# Mutations in a minibinder against an ArsR family regulator

An arginine on one helix of the target stands out in this binding site: the starting binder meets it with backbone hydrogen bonds, nonpolar packing and a salt bridge. The target is an ArsR family transcriptional regulator from Alphaproteobacteria, possibly a single domain of it, and the binder is a helical miniprotein of 63 residues. All structures and effects on binding described here are computed predictions, not laboratory measurements.

Target sequence: MDPIDILSALAEETRLEALRLLWDGQEHCVCELMKRLGASQSRMSRHMGVLKVAGLVIDRRDAQWVRYRRNPNLDPKIIAVVEAVLALPARDRRAAA

Starting binder: MSKKEIALLLYRLFLAASDDDVDAVVEAAQQFAEAQGYSKDDLMEEAGGDYASFFEVLYEKMQ

Predicted starting complex, target first:
Amino acid sequence: MDPIDILSALAEETRLEALRLLWDGQEHCVCELMKRLGASQSRMSRHMGVLKVAGLVIDRRDAQWVRYRRNPNLDPKIIAVVEAVLALPARDRRAAA
Amino acid sequence: MSKKEIALLLYRLFLAASDDDVDAVVEAAQQFAEAQGYSKDDLMEEAGGDYASFFEVLYEKMQ
Repeated sequence: MDPIDILSALAEETRLEALRLLWDGQEHCVCELMKRLGASQSRMSRHMGVLKVAGLVIDRRDAQWVRYRRNPNLDPKIIAVVEAVLALPARDRRAAA
Repeated sequence: MSKKEIALLLYRLFLAASDDDVDAVVEAAQQFAEAQGYSKDDLMEEAGGDYASFFEVLYEKMQ
């Protein structure tokens, strides 16, 4: 996995929040992610595609549904990077000056 | 530019798109698929209703 691709995948608030939801190791349907993160289907699918291409998540189709989960086969060093980033508090961007 | 190269470029554009531009890229890829003789709805069904998977399916269909 290319470290630049990992860092680029992490550099977006919707993708970070999606990863926080997925870090329980359970499958989540794309419809749940859309509702909880306030994103349209095309926007959510794009963000999940970025995470998938970076290797951070995998998908599974169950009939007409796509479900995402954390990639269970991540290198421990990649897991450590992601967990360190996710441990940082989410910030309100309006407070930046 | 080969059909596979065009499909890959469209996928790269999709992943790189802004939130405001993503729908236009999806539409362009759907139009390209139909110009190649594929039903966009059939490809989307094969992709499980997922736009990211649609681009992967499209790439696999090109020669």

That arginine, target Arg46, is surrounded by binder Phe14, Leu15, Ala17, Asp19 and Val22. Binder Asp20 pairs with target Arg43, while binder Asp50 hydrogen-bonds to target Ser45 and Tyr68. Each trial mutates the parent, the best binder so far, and is compared with it.

## Trial 1: p.Gly49Asn

The loop mutation p.Gly49Asn gives a large predicted gain. Binder Gly49 offers only a backbone hydrogen bond to target Gln41. Asparagine keeps it, adds a hydrogen bond to the backbone of target Gln64 and rests against target Trp65. Binder Gly48 also gains a main-chain hydrogen bond with target Val66.

The polar side chain appears to fasten the two loops together, outweighing the loss of binder Leu15's packing with target Val53 and binder Ala52's backbone bond to target Ser45. This variant becomes the parent.

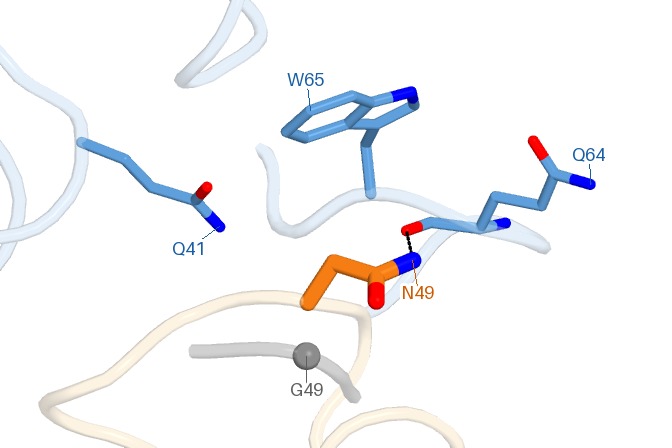
Binder p.Gly49Asn beside target Gln41, Gln64 and Trp65, with the old residue gray, the new one orange and target residues blue. Here and below, any dashes link polar atoms that lie close in one sampled model; the discussion ignores those that don't recur across predictions.

## Trial 2: p.Phe14Tyr and p.Tyr51Asn

Together, p.Phe14Tyr and p.Tyr51Asn score far below the parent and are discarded. In the parent, binder Phe14 in helix 1 lies against target Ser45 and Arg46, and binder Tyr51 in helix 4 covers target Gln41, Ser42 and Ser45. The variant cannot be placed reliably on the target, and this trial alone cannot say which aromatic change is responsible.

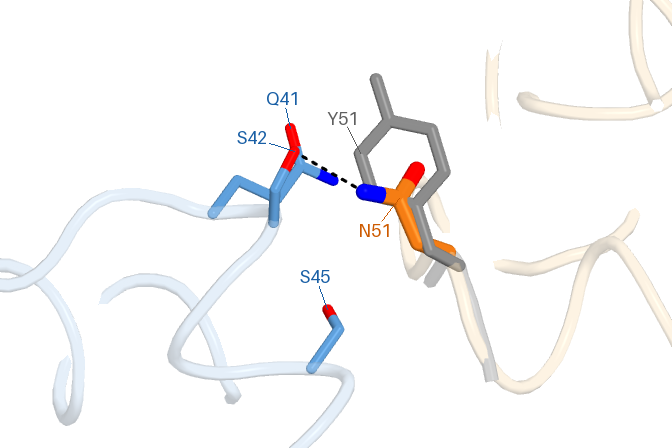
Binder p.Tyr51Asn with target Gln41, Ser42 and Ser45.

## Trial 3: p.Ala16Ser

The mutation p.Ala16Ser is predicted to be harmless but brings no gain, so the parent stays. At the end of binder helix 1, alanine and serine both only graze target Arg46, and the added hydroxyl finds no steady partner on the target.

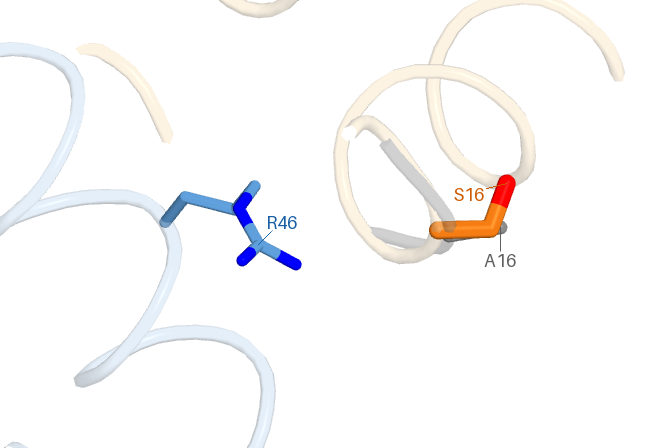
Binder p.Ala16Ser near target Arg46.

## Trial 4: p.Asp19Tyr and p.Ala47Tyr

A large predicted loss follows p.Asp19Tyr with p.Ala47Tyr, and neither is kept. Although close to target Glu12, binder Asp19 in helix 2 forms a salt bridge with target Arg46, hydrogen-bonds to target His47 and contacts target Arg43. Binder Ala47 in helix 3 merely brushes target Val66. No dependable complex emerges for the variant. Removing the carboxylate is a plausible cause, though either bulky ring could also interfere.

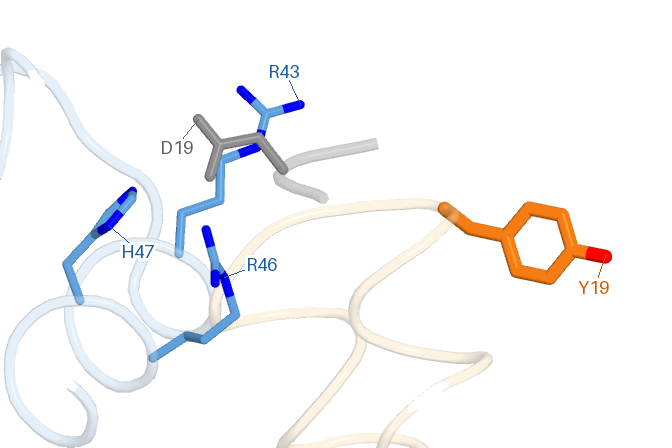
Binder p.Asp19Tyr, laid onto the parent's pose, with target Arg43, Arg46 and His47.

## Trial 5: p.Asp23Arg and p.Glu46Ile

The pair p.Asp23Arg and p.Glu46Ile is predicted to be very harmful and is dropped. Binder Asp23 in helix 2 hydrogen-bonds to target Ser42, whereas arginine holds no stable contact. Binder position 46 hardly reaches target Arg61 before or after, and binder Ala52 regains its backbone bond to target Ser45. Both mutations make the binder less negative, which may suit this arginine-rich surface poorly.

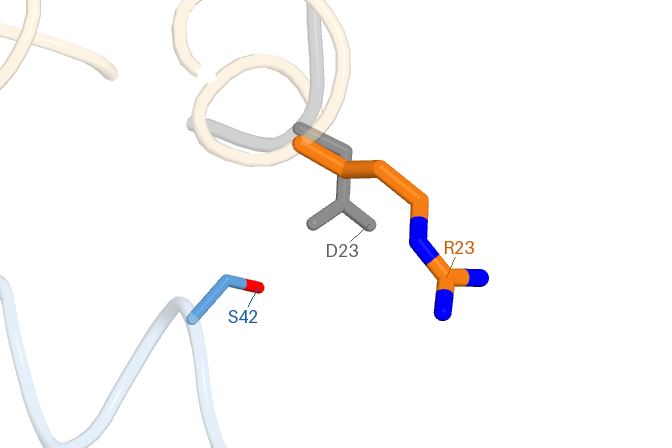
Binder p.Asp23Arg with target Ser42.

## Trial 6: p.Ala47Arg and p.Glu56His

With p.Ala47Arg and p.Glu56His, the design scores far below the parent, which is retained. Binder Arg47 presses against target Arg61, bringing like charges together, and histidine in helix 4 gives up the salt bridge from binder Glu56 to target Lys52. The binder loop also loses its hydrogen bonds to target Gln64 and Val66. Either charge change could contribute.

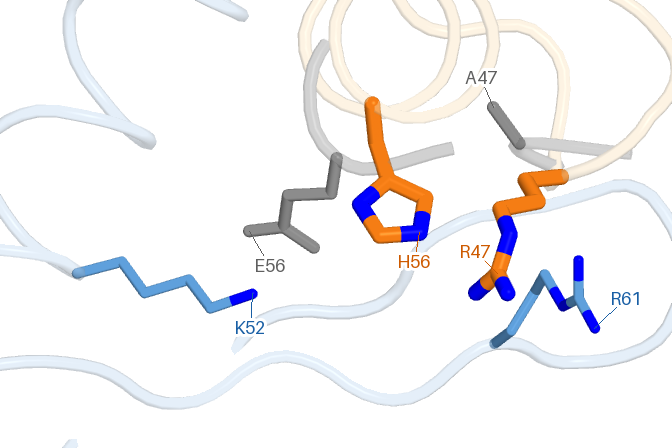
Binder p.Ala47Arg and p.Glu56His with target Lys52 and Arg61.

## Trial 7: p.Asp23Ala and p.Asn49Ile

Combining p.Asp23Ala and p.Asn49Ile produces a large predicted loss, and both are set aside. Alanine cannot keep the side-chain hydrogen bond to target Ser42. Isoleucine preserves the backbone bond to target Gln41 but loses the contacts with target Gln64 and Trp65. Each swap removes a polar group that had a partner, and their costs cannot be separated.

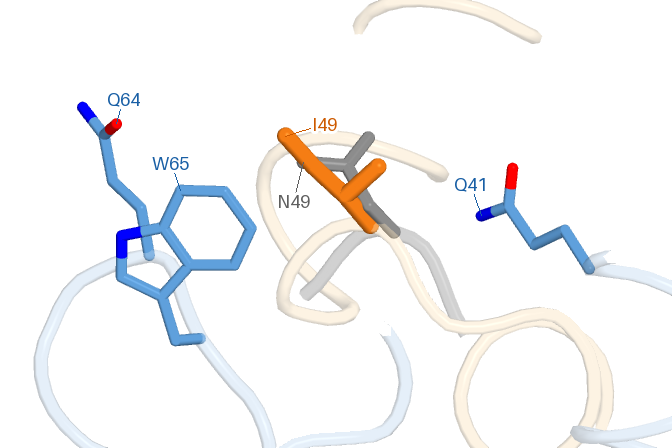
Binder p.Asn49Ile with target Gln41, Gln64 and Trp65.

## Trial 8: p.Leu15Tyr and p.Ala52Tyr

The mutations p.Leu15Tyr and p.Ala52Tyr are predicted to be strongly harmful together and are not kept. In the parent, binder Leu15 fits against target Gly49 and Val50, and binder Ala52 lightly touches target Ser45, Gly49 and Tyr68. The variant has no reliable placement, perhaps because two large rings cannot fit where the helices approach so closely.

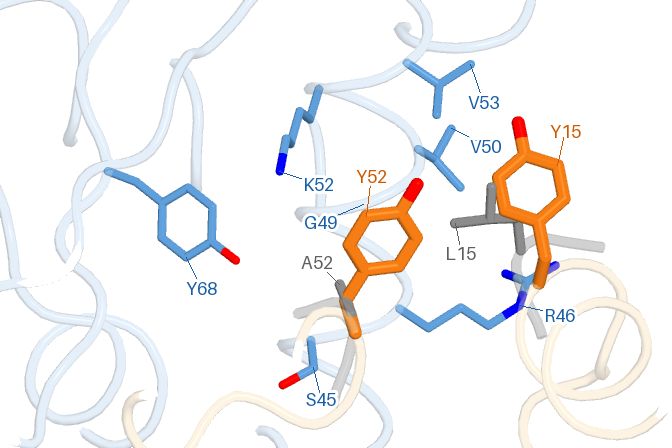
Binder p.Leu15Tyr and p.Ala52Tyr with target Ser45, Arg46, Gly49, Val50, Lys52, Val53 and Tyr68.

## Trial 9: p.Phe14Tyr

On its own, p.Phe14Tyr scores far below the parent and is rejected. Adding one hydroxyl to the ring that lies over target Ser45 and Arg46 is enough to leave the binding mode uncertain. The site may lack the room or the hydrogen-bond partner that a buried hydroxyl needs.

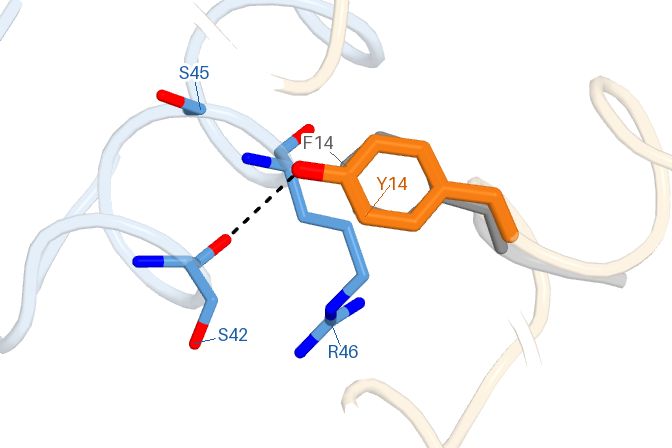
Binder p.Phe14Tyr with target Ser42, Ser45 and Arg46.

## Trial 10: p.Tyr51Asn

The single mutation p.Tyr51Asn causes a large predicted loss, leaving the parent in place. The complex is no longer modelled with confidence, probably because asparagine is too small to replace the ring's packing across target Gln41, Ser42 and Ser45. Each mutation of trial 2 is thus predicted to be harmful by itself.

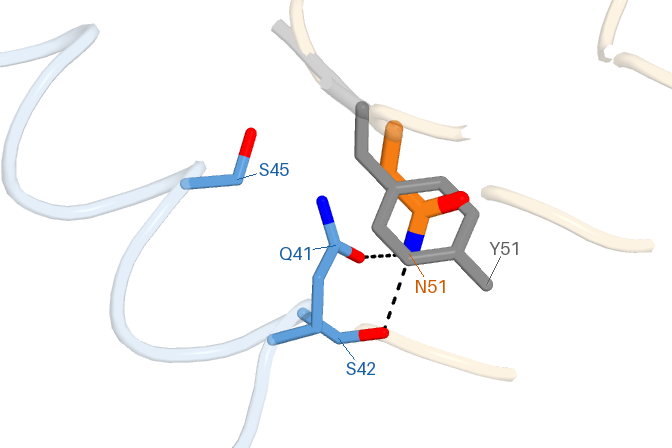
Binder p.Tyr51Asn beside target Gln41, Ser42 and Ser45.

## Trial 11: p.Phe14Tyr and p.Asn49Gly

Pairing p.Phe14Tyr with p.Asn49Gly is predicted to be very harmful, and the parent stands. Glycine removes the side chain that reaches target Gln64 and Trp65, and no trustworthy pose results. Restoring the starting loop does not rescue binder Tyr14.

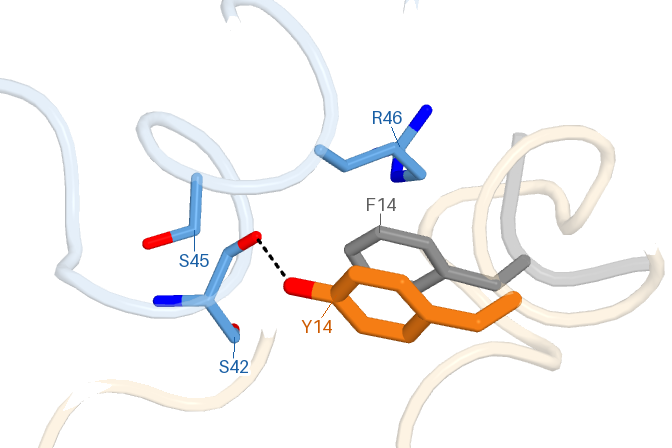
Binder p.Phe14Tyr beside target Ser42, Ser45 and Arg46.

## Trial 12: p.Phe14Leu and p.Ala17Gly

The variant carrying p.Phe14Leu and p.Ala17Gly scores far below the parent and is dropped. Binder Leu14 still meets target Arg46 but no longer covers target Ser45. Binder Gly17 keeps its loop's backbone bond to target Arg46, and binder Leu15 regains target Val53. Reduced packing, a more flexible loop or both may account for the result.

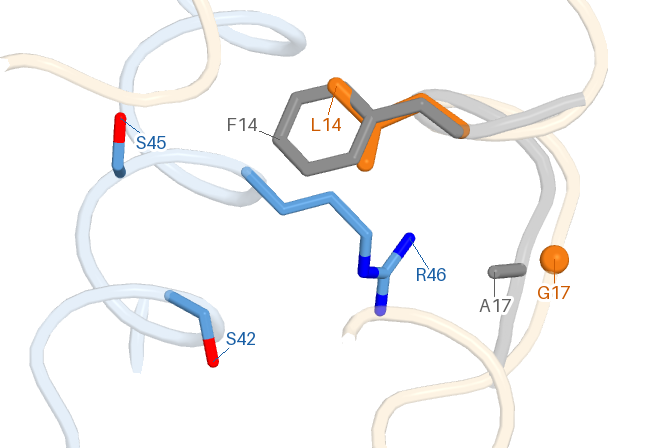
Binder p.Phe14Leu and p.Ala17Gly with target Ser42, Ser45 and Arg46.

## Trial 13: p.Leu15Met

For p.Leu15Met the predicted loss is large, so leucine stays. Methionine reaches target Val53 as well as Gly49 and Val50, but the backbone hydrogen bond to target Arg46 disappears. Branched leucine may position the end of binder helix 1 better than the longer, more flexible chain does.

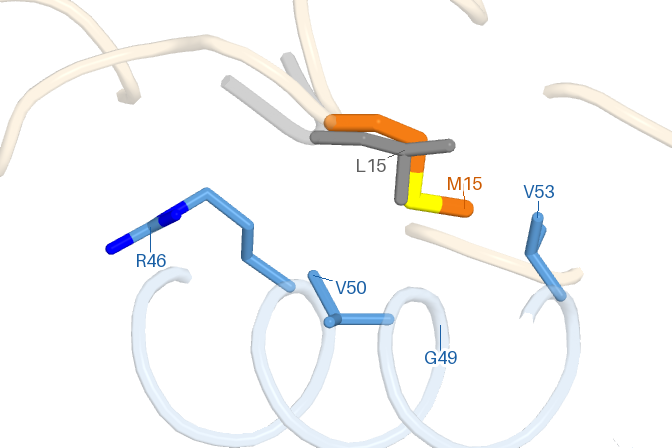
Binder p.Leu15Met with target Arg46, Gly49, Val50 and Val53.

## Trial 14: p.Ala16Ser and p.Ala52Asp

Together, p.Ala16Ser and p.Ala52Asp score above the parent and are both carried forward. Binder Ser16 still only grazes target Arg46. Where alanine makes glancing contacts, binder Asp52 sits against target Gly49 and forms a salt bridge with target Lys52, despite the like charge of nearby target Asp59. Since p.Ala16Ser alone is neutral, the aspartate probably supplies the gain.

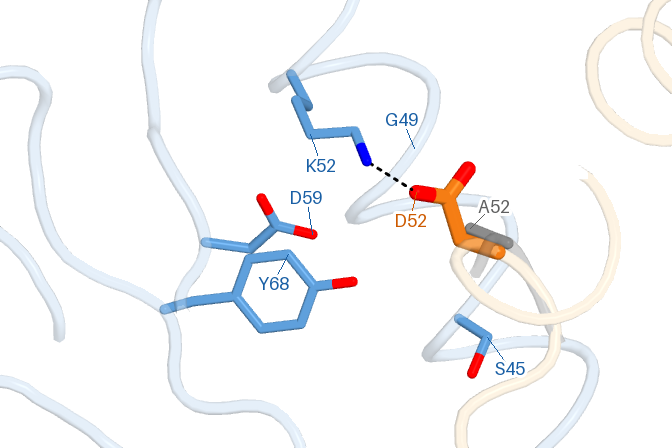
Binder p.Ala52Asp with target Ser45, Gly49, Lys52, Asp59 and Tyr68.

## Trial 15: p.Arg12Glu

The charge reversal p.Arg12Glu scores about level with the new parent and is not adopted. Neither side chain at this helix 1 position steadily touches the target, suggesting that extra negative charge does little without a partner.

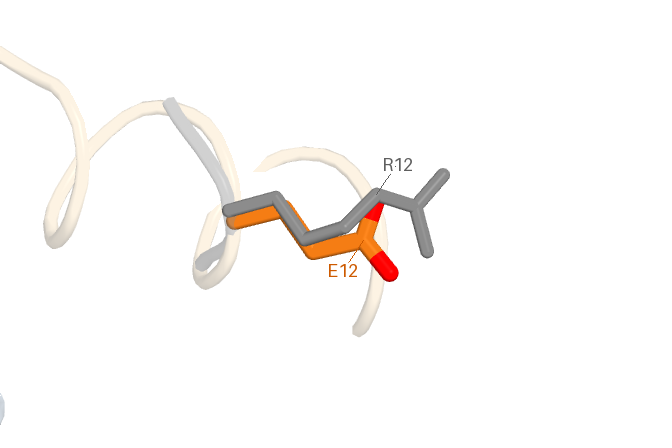
Binder p.Arg12Glu, with no target residue close enough to draw.

## Trial 16: p.Ile6Thr and p.Leu9Lys

The mutations p.Ile6Thr and p.Leu9Lys are predicted to be harmless but no better, and the parent remains. Neither helix 1 position has a lasting target contact before or after. The main-chain bond between binder Gly48 and target Val66 is lost, which suggests that it is dispensable.

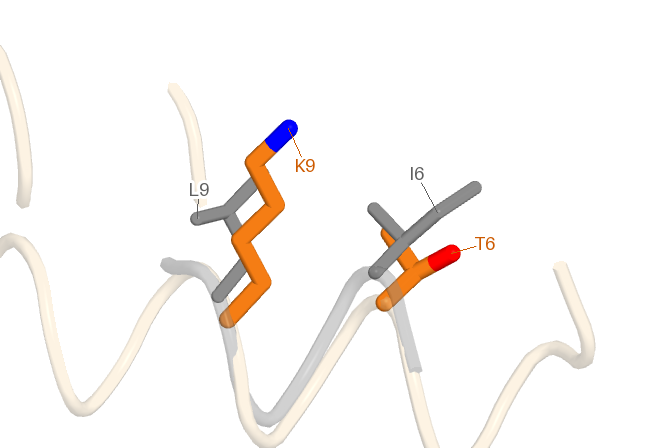
Binder p.Ile6Thr and p.Leu9Lys, with no target residue near enough to show.

## The resulting design and the target's preferences

The best design comes from trial 14. It carries p.Ala16Ser, p.Gly49Asn and p.Ala52Asp, scores far above the start and has a confidently predicted interface.

Final binder: MSKKEIALLLYRLFLSASDDDVDAVVEAAQQFAEAQGYSKDDLMEEAGNDYDSFFEVLYEKMQ

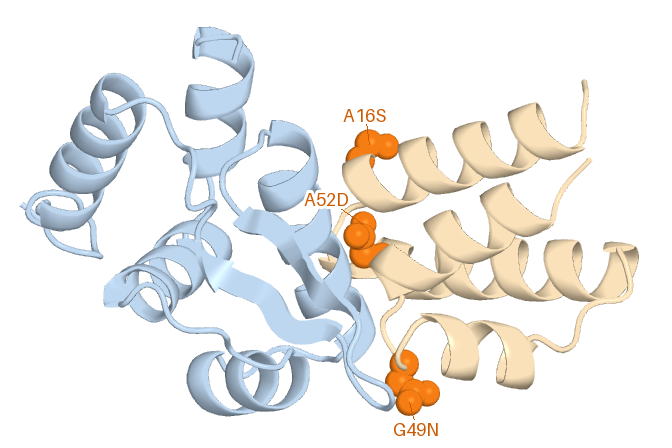
The final complex, with the target pale blue, the binder pale orange and side chains that differ from the start as orange spheres.

The predictions favor closely fitted packing along the target helix from Gln41 to Val53, with binder phenylalanine at 14, leucine at 15 and tyrosine at 51. Single mutations support each of these choices. They also favor asparagine at binder position 49, where it can hydrogen-bond to the backbone of target Gln64.

Around this core, the predictions favor acidic side chains with specific partners. Binder Asp19 pairs with target Arg46, binder Asp23 with target Ser42, and binder Asp52 with target Lys52. Binder Glu56 pairs with target Arg61 in the final model, in place of Lys52. The evidence for these positions comes from double mutations, while the roles of binder Asp20 and Asp50 rest on modelled contacts alone.

Changes to avoid are a hydroxyl on binder Phe14, methionine at 15 and asparagine at 51. With less certainty, the predictions also disfavor added bulk near target Gly49, removal of paired polar groups, and positive charge facing the target's arginines.